Scientist: A lone tryptophan sits among the leucines of this site on the target, a LysR family regulatory helix-turn-helix protein from Pseudomonadota. The binder is a nanobody, numbered sequentially along its chain.

The target sequence is: MDWDNLRFFLELSRAKKLTVAARRLGVDHTTVARRVPALEKSLGQPLFIRDGSGYGPTEAGHRLLV

The starting nanobody is: QVQLQESGGGLVQPGGSLRLSCAASGTPSFVGTSGWYRQAPGKERELVASINFDGSTKYAESVEGRFTISRDNVKNTLYLQMNSLKPEDTAMYYCRDYFFQSWGQGTQVTVSS

The predicted pose of the binder on its target:
């Protein structure tokens, strides 16, 4: 597991949009789009649900934020 | 599926030290909030120490300065270093992985003169 992927998870949870999270992290949005699913695969659980307004955490995502 | 197993408990004299370990198996664990709880006979289970995803820690007032929580993400293990042990620390100690909602089975710590 790449622990740096937690940093991407945290910023997407705050920003709710890939482009906003990417800008705050100083990376291309495709980096965020790749690293968050990599974290989800490592943990065996989805951490986000995408809706019409952006990304929101799943129940597992909320537990990771606590 | 995460299985947690505590070890390192035992009988120790007041003022002594023990180091508890909690080994996780299955998937990478202790990525979010994780902690050690204890339960003495006739009492409710209480938080002893916790460590957050960013490495920040919290301790029960009764153990602060004496106990240290840590984790090793390579070994997938959570630790509790317990120094200056007192009879009041006698309890069954459990580890918890909050993200996976998992408890270990416990390890007994007995502090007796």
């Amino acid at each position: 597991m790449d622990w740096d992927n937690l940093r991407f998870f945290l910023e997407l949870s705050r920003a709710k949009k890939l482009t906003v999270a990417a800008r705050r992290l100083g990376v291309d949005h495709t980096t965020v789009a790749r690293r968050v699913p990599a974290l989800e695969k490592s943990l065996g659980q989805p951490l986000f649900i995408r809706d019409g307004s952006g990304y929101g955490p799943t129940e597992a995502g909320h537990r990771l934020l606590v | 599926q995460v299985q947690l197993q505590e070890s390192g408990g035992g009988l120790v004299q007041p003022g002594g030290s023990l180091r508890l370990s909690c080994a996780a198996s299955g998937t990478p664990s202790f990525v979010g909030t994780s902690g050690w709880y204890r339960q003495a006979p006739g009492k409710e289970r209480e938080l002893v120490a916790s460590i957050n995803f960013d490495g920040s820690t919290k301790y029960a007032e009764s153990v602060e300065g004496r106990f240290t929580i840590s984790r090793d993400n390579v070994k997938n293990t959570l630790y509790l270093q317990m120094n200056s042990l007192k009879p009041e620390d006698t309890a069954m100690y459990y580890c918890r992985d909050y993200f996976f909602q998992s408890w270990g089975q416990g390890t007994q710590v007995t502090v007796s003169s």

Where do the two meet?

Colleague: The nanobody's V31, in CDR1, and framework residue N73 rest against that tryptophan, the target's W3. F53 in CDR2 meets the target's L10, while Y98, F99 and Q101 in CDR3 gather around its R63. All structures and binding outcomes here come from computation, not measurement. Each variant is built on the best design so far, the reference, and compared with it.

Scientist: Is binding to the target preserved in the variant with F53I and F99I?

Colleague: No, predicted binding is greatly reduced. In the reference, the binder's F53 touches the target's L10, and F99 lies against the target's L43, Q45, L47, A60, R63 and L64. With both rings replaced by isoleucine, the nanobody cannot be placed reliably, so there are no new contacts to interpret, and neither mutation can be blamed alone.

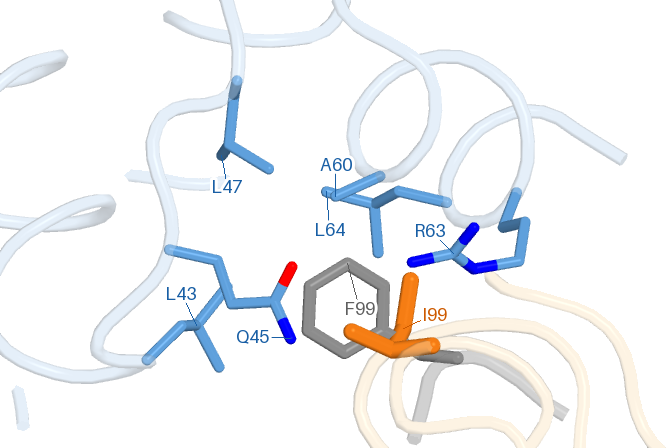
F99I is shown with target residues L43, Q45, L47, A60, R63 and L64, with the old side chain gray, the new one orange and the target's residues blue. The close-ups each come from a single predicted structure, whose polar contacts are dashed; the discussion ignores those that don't recur across predictions.

Scientist: True or false: F99L would boost the binder's affinity for the target.

Colleague: False; predicted affinity goes down. Leucine still touches the target's L43, A60 and L64 and keeps the backbone hydrogen bond to R63, but no longer packs against Q45, L47 or R63. Nearby contacts shift too, with the binder's F100 picking up Q45. The broad phenylalanine ring probably covers this patch more fully.

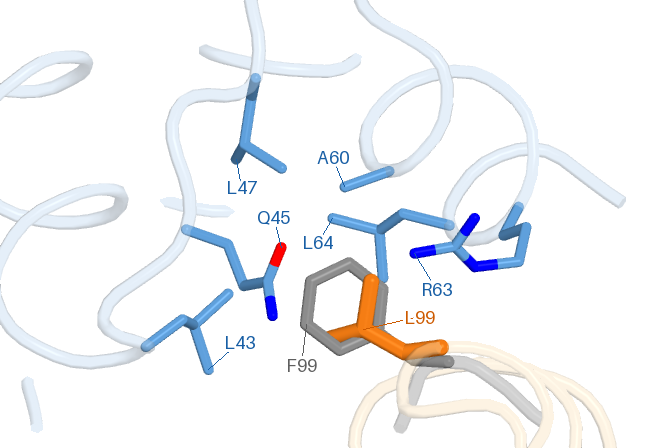
F99L is shown with target residues L43, Q45, L47, A60, R63 and L64.

Scientist: Is the Y98V variant an improvement over the reference?

Colleague: Yes, a predicted improvement, and Y98V is carried forward. The CDR3 tyrosine leans on the target's R63 and V66, whereas valine only grazes them. Less contact does not itself explain the gain, though a smaller side chain may let the loop settle more comfortably.

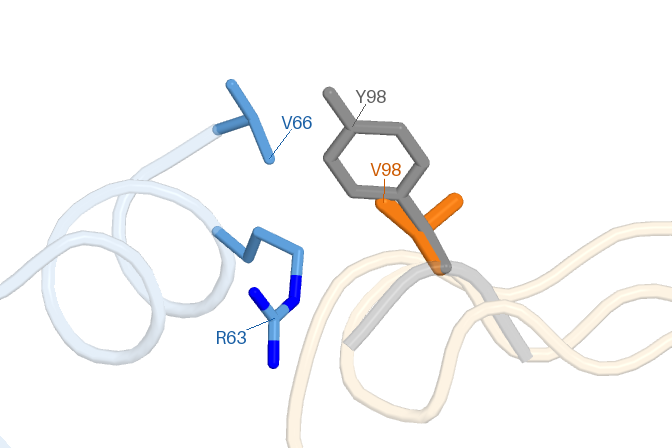
Y98V is shown with the target's R63 and V66.

Scientist: How should the Q101G variant be ranked against the reference?

Colleague: Below it in predicted binding. In the reference, the binder's Q101 lies along the target's R63 and hydrogen-bonds to it, while glycine makes no lasting contact with the target. Losing that polar partner for the arginine is a likely cost, and glycine may also loosen CDR3.

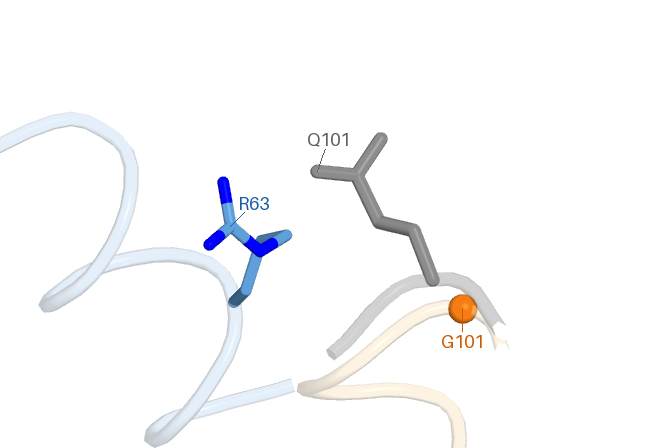
Q101G is shown with the target's R63.

Scientist: Is binding preserved in the G32S variant?

Colleague: No, it's predicted to be reduced. This CDR1 glycine only brushes the target's L64. Serine packs against L64 and forms hydrogen bonds to the target's backbone at R63, L64 and V66, so the contacts alone would suggest a gain. Perhaps glycine allows a loop shape or a close approach that a side chain strains.

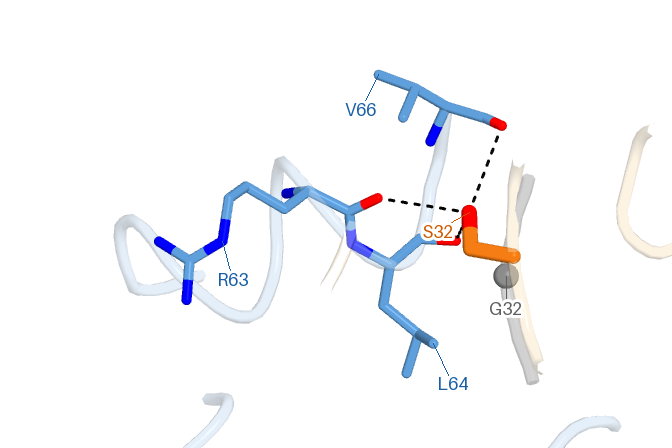
G32S is shown with the target's R63, L64 and V66.

Scientist: True or false: T33R together with D54R would boost affinity.

Colleague: True, computed affinity goes up, and both mutations join the reference. In CDR1, R33 keeps threonine's hydrogen bond to the backbone of the target's V66 and adds packing against that residue. In CDR2, D54 has no stable contact, whereas R54 reaches the target's L10, despite lying near the like charge of the target's R14. The long arginine stems may supply useful nonpolar surface, but the credit cannot be divided between them.

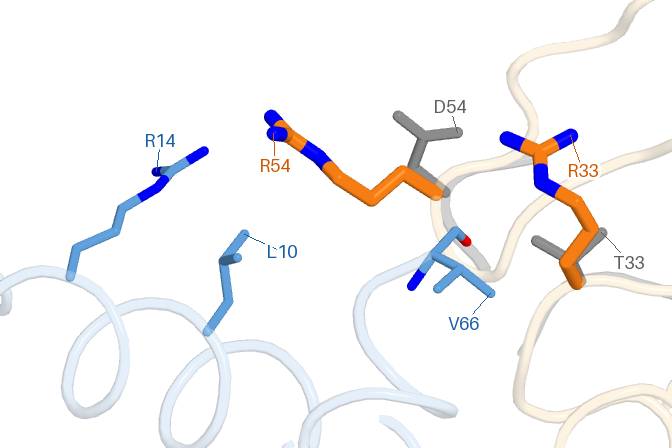
T33R and D54R are shown with the target's L10, R14 and V66.

Scientist: Is the R54L variant an improvement for binding the target?

Colleague: No, it's predicted to be on par, so R54 stays. Leucine keeps the contact with the target's L10 and removes the positive charge near its R14. That suggests the charge is neither essential nor a serious burden here.

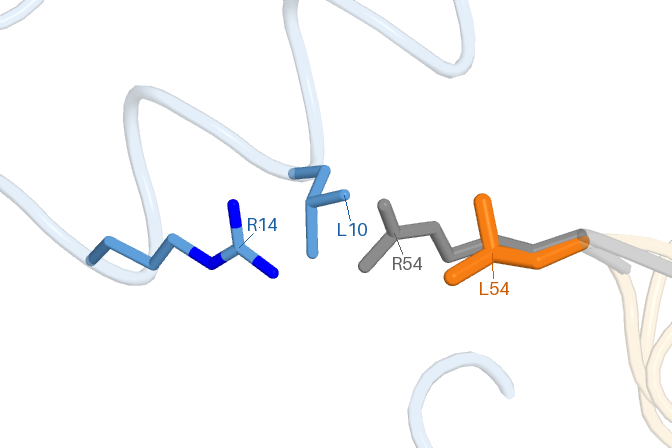
R54L is shown with the target's L10 and R14.

Scientist: How should F53I on its own be ranked against the reference?

Colleague: Above it in modelled binding, and it becomes the new reference. The binder's F53 at this stage touches the target's L6 and L10; isoleucine keeps those and also reaches F9 and L64. Its branched shape seems to fit among these hydrophobic helix residues better than a flat ring. The earlier loss with F53I and F99I may therefore reflect F99I, or the different background.

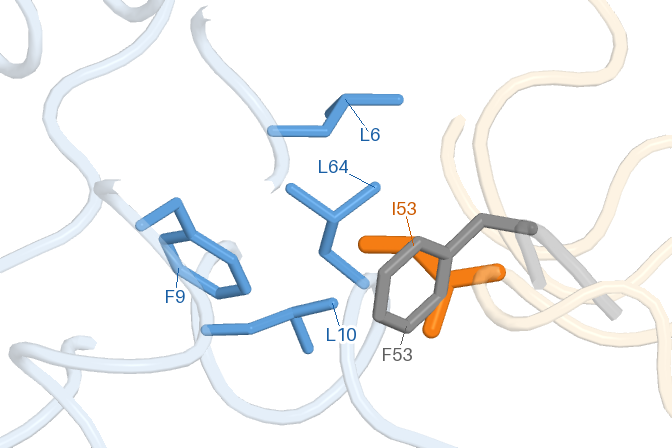
F53I is shown with the target's L6, F9, L10 and L64.

Scientist: Does the V31P variant preserve binding?

Colleague: No, binding is expected to be reduced. The binder's V31 nestles among the target's M1, W3, L6, L43 and L64. Proline keeps only L43 and L64, giving up the target's N-terminal residues, including the tryptophan. Valine apparently bridges the two sides of this hydrophobic surface in a way that the constrained proline ring cannot.

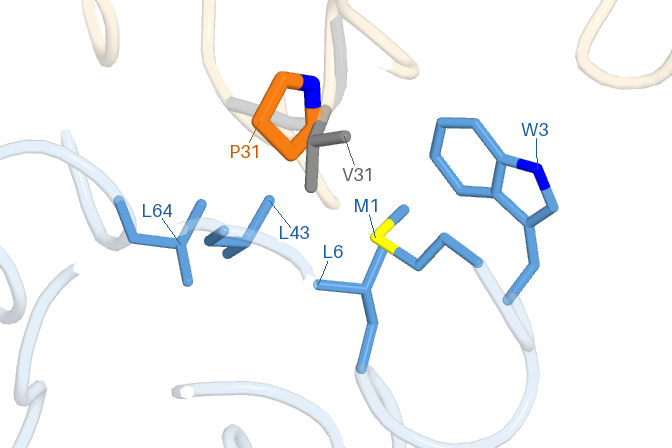
V31P is shown with the target's M1, W3, L6, L43 and L64.

Scientist: True or false: P28G with V98T would raise the binder's affinity.

Colleague: False; modelled affinity goes down. P28 in CDR1 rests on the target's M1, while glycine only skims M1 and L43. At binder position 98, valine and threonine alike have little contact with the target's R63. Losing proline's packing and rigidity is a plausible cause, but this pair does not isolate it.

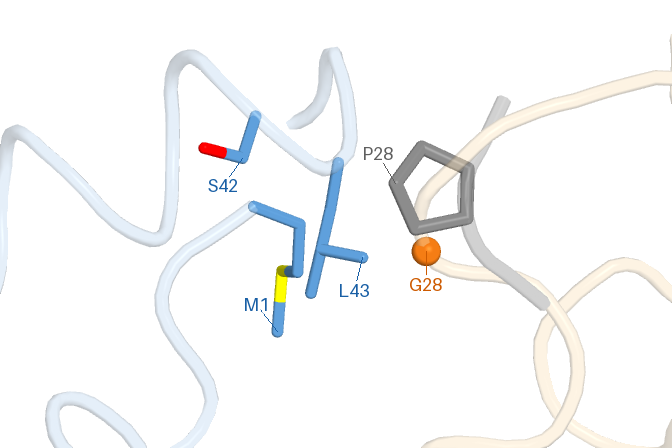
P28G is shown with the target's M1, S42 and L43.

Scientist: Is the variant with I53M and F99L an improvement over the reference?

Colleague: No, its predicted binding is on par, and neither mutation is kept. Methionine meets the same target residues as isoleucine: L6, F9, L10 and L64. The binder's L99 again gives up packing against the target's Q45, L47 and R63, while its neighbours step in, F100 at Q45 and V98 at R63. Since F99L alone is unfavorable in the starting design, either methionine or the mutations adopted since may offset it.

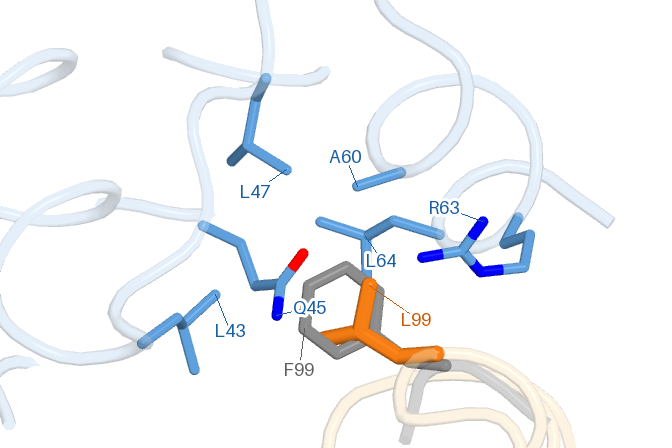
F99L is shown among the target's L43, Q45, L47, A60, R63 and L64.

Scientist: Where does the P28K variant rank against the reference?

Colleague: Below it, by the predictions. Lysine trades proline's contact with the target's M1 for one with W3. Reaching the tryptophan does not seem to compensate, either because M1 is the more useful partner or because proline holds CDR1 in a favorable shape.

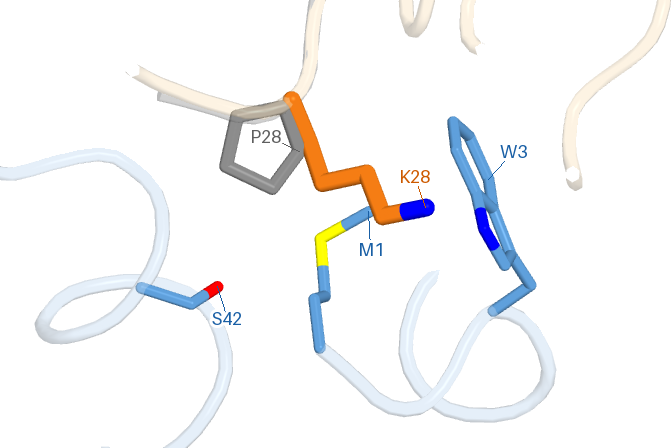
P28K is shown with the target's M1, W3 and S42.

Scientist: Is binding to the target preserved in the R54K variant?

Colleague: Yes, predicted binding is essentially preserved, and the reference is unchanged. Lysine lies against the target's L10 just as arginine does. With leucine also tolerated, this position appears to need only enough hydrocarbon to reach L10.

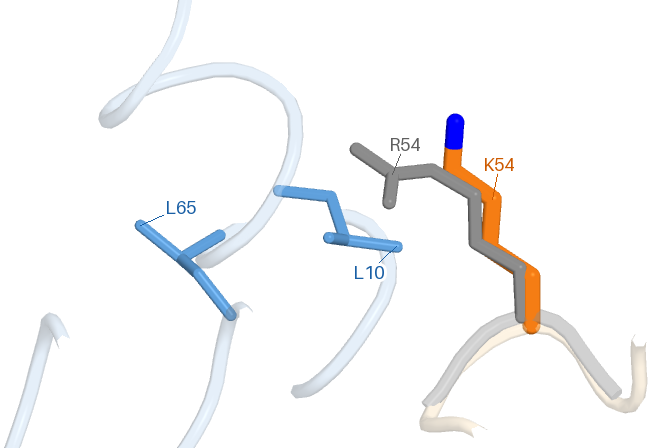
R54K is shown with the target's L10 and L65.

Scientist: True or false: R33K would boost affinity for the target.

Colleague: False; computed affinity stays level, and R33 remains. Lysine keeps the packing against the target's V66 but lacks the hydrogen bond to its backbone. That bond therefore seems to add little, perhaps because water can satisfy the same backbone group.

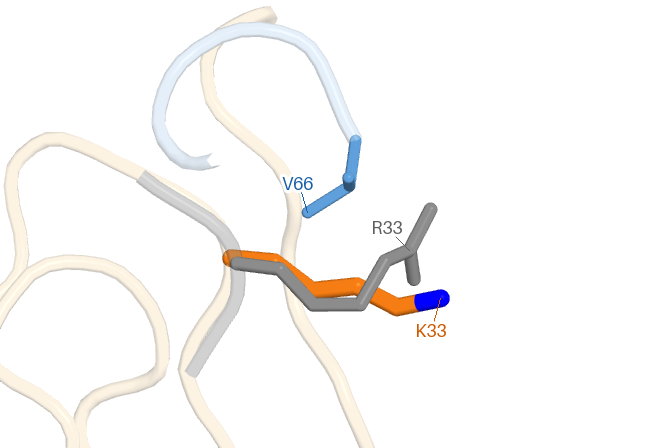
R33K is shown with the target's V66.

Scientist: Does the R33Y variant improve on the reference?

Colleague: No, it's on par in the predictions and is not adopted. Tyrosine also rests against the target's V66 without arginine's hydrogen bond. A neutral ring serving as well as a charged chain suggests that covering V66 matters more than charge.

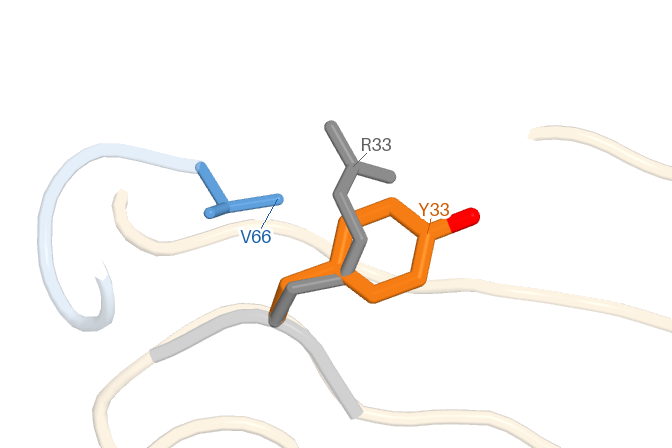
R33Y is shown with the target's V66.

Scientist: How should the variant with G32Q and I53V be ranked?

Colleague: Far below the reference in predicted binding. No dependable arrangement of the complex emerges, so the explanation rests on the old contacts. Glutamine adds bulk where the binder's G32 just skirts the target's L64, and valine shortens the side chain that meets the target's L6, F9, L10 and L64. The G32S result makes glutamine a suspect, but either mutation or both could be responsible.

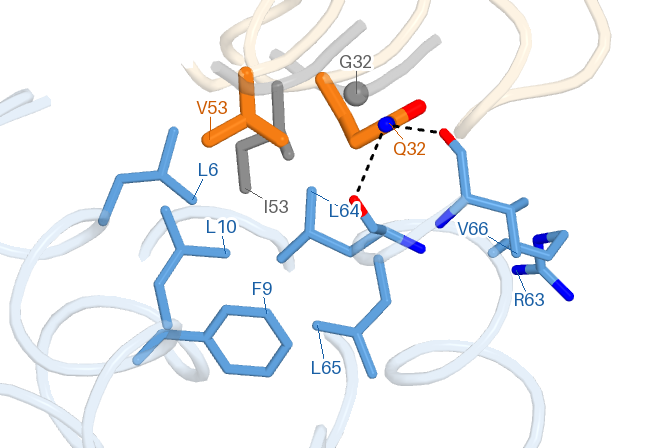
I53V and G32Q are shown with the target's L6, F9, L10, R63, L64, L65 and V66.

Scientist: Is binding preserved with P28L and Q101Y together?

Colleague: No, it's expected to be reduced. The binder's L28 touches the target's L43 instead of M1. Y101 keeps glutamine's packing against the target's R63 and makes hydrogen bonds to E59 and R63. Elsewhere, the binder's V31 loses the target's M1, and R54 loses L10. The result fits the other replacements of P28, though the tyrosine's own effect remains unknown.

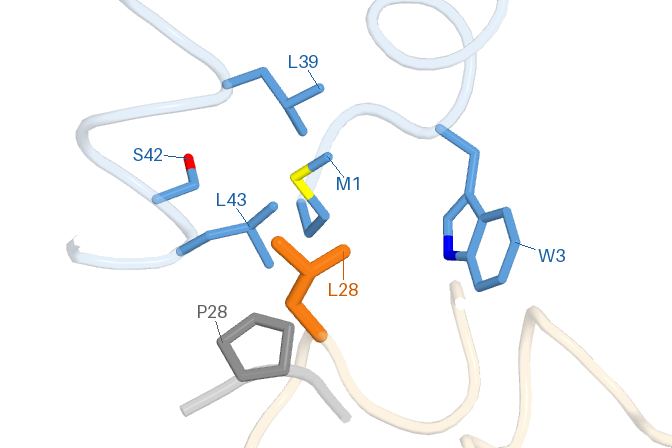
P28L is shown with the target's M1, W3, L39, S42 and L43.

Scientist: True or false: F30M would increase the binder's affinity.

Colleague: False; predicted affinity goes down. F30 in CDR1 makes only glancing contact with the target's W3, and methionine has no persistent contact at all. The neighbouring V31 also loses the target's M1, so the ring may help indirectly by supporting the loop.

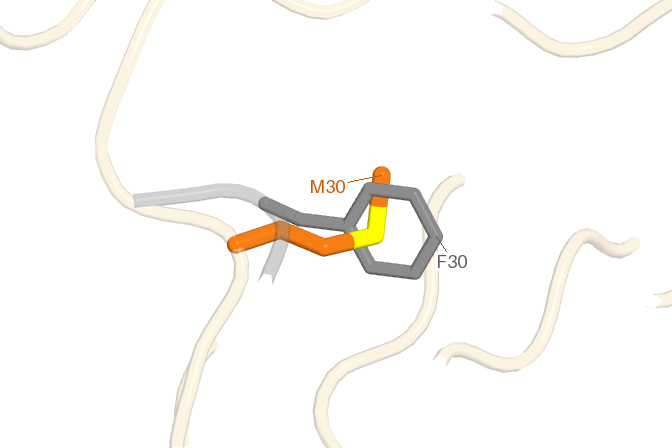
F30M is shown, with no target residue close enough to be drawn.

Scientist: Which design is best overall?

Colleague: The one carrying T33R, F53I, D54R and Y98V. It is predicted to bind far better than the starting nanobody, and its interface is modelled with confidence.

Its sequence is: QVQLQESGGGLVQPGGSLRLSCAASGTPSFVGRSGWYRQAPGKERELVASINIRGSTKYAESVEGRFTISRDNVKNTLYLQMNSLKPEDTAMYYCRDVFFQSWGQGTQVTVSS

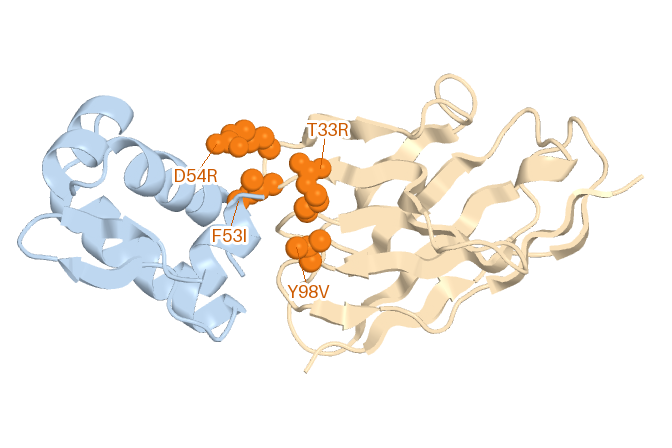
The whole final complex is shown with the target pale blue, the binder pale orange and the side chains that differ from the start as orange spheres.

Scientist: What does this target want from a binder?

Colleague: The predictions favor well-fitted hydrophobic side chains from all three loops. The binder's V31 links the target's M1, W3 and L6 to L43 and L64. I53 fits against the target's L6, F9, L10 and L64, and F99 covers the patch around its L43, L47 and A60. Methionine at 53 with leucine at 99 is a comparable pairing.

Around that core, they favor side chains that reach the target's V66 from position 33, where arginine, lysine or tyrosine serves, and its L10 from position 54, where arginine, lysine or leucine does. They also prefer valine to tyrosine at 98, and glutamine to glycine at 101, beside the target's R63.

They argue against disturbing the binder's P28, F30, V31 and G32, and against the pairings of F53I with F99I and G32Q with I53V. On this surface, the predictions favor nonpolar fit and an intact CDR1 over extra hydrogen bonds.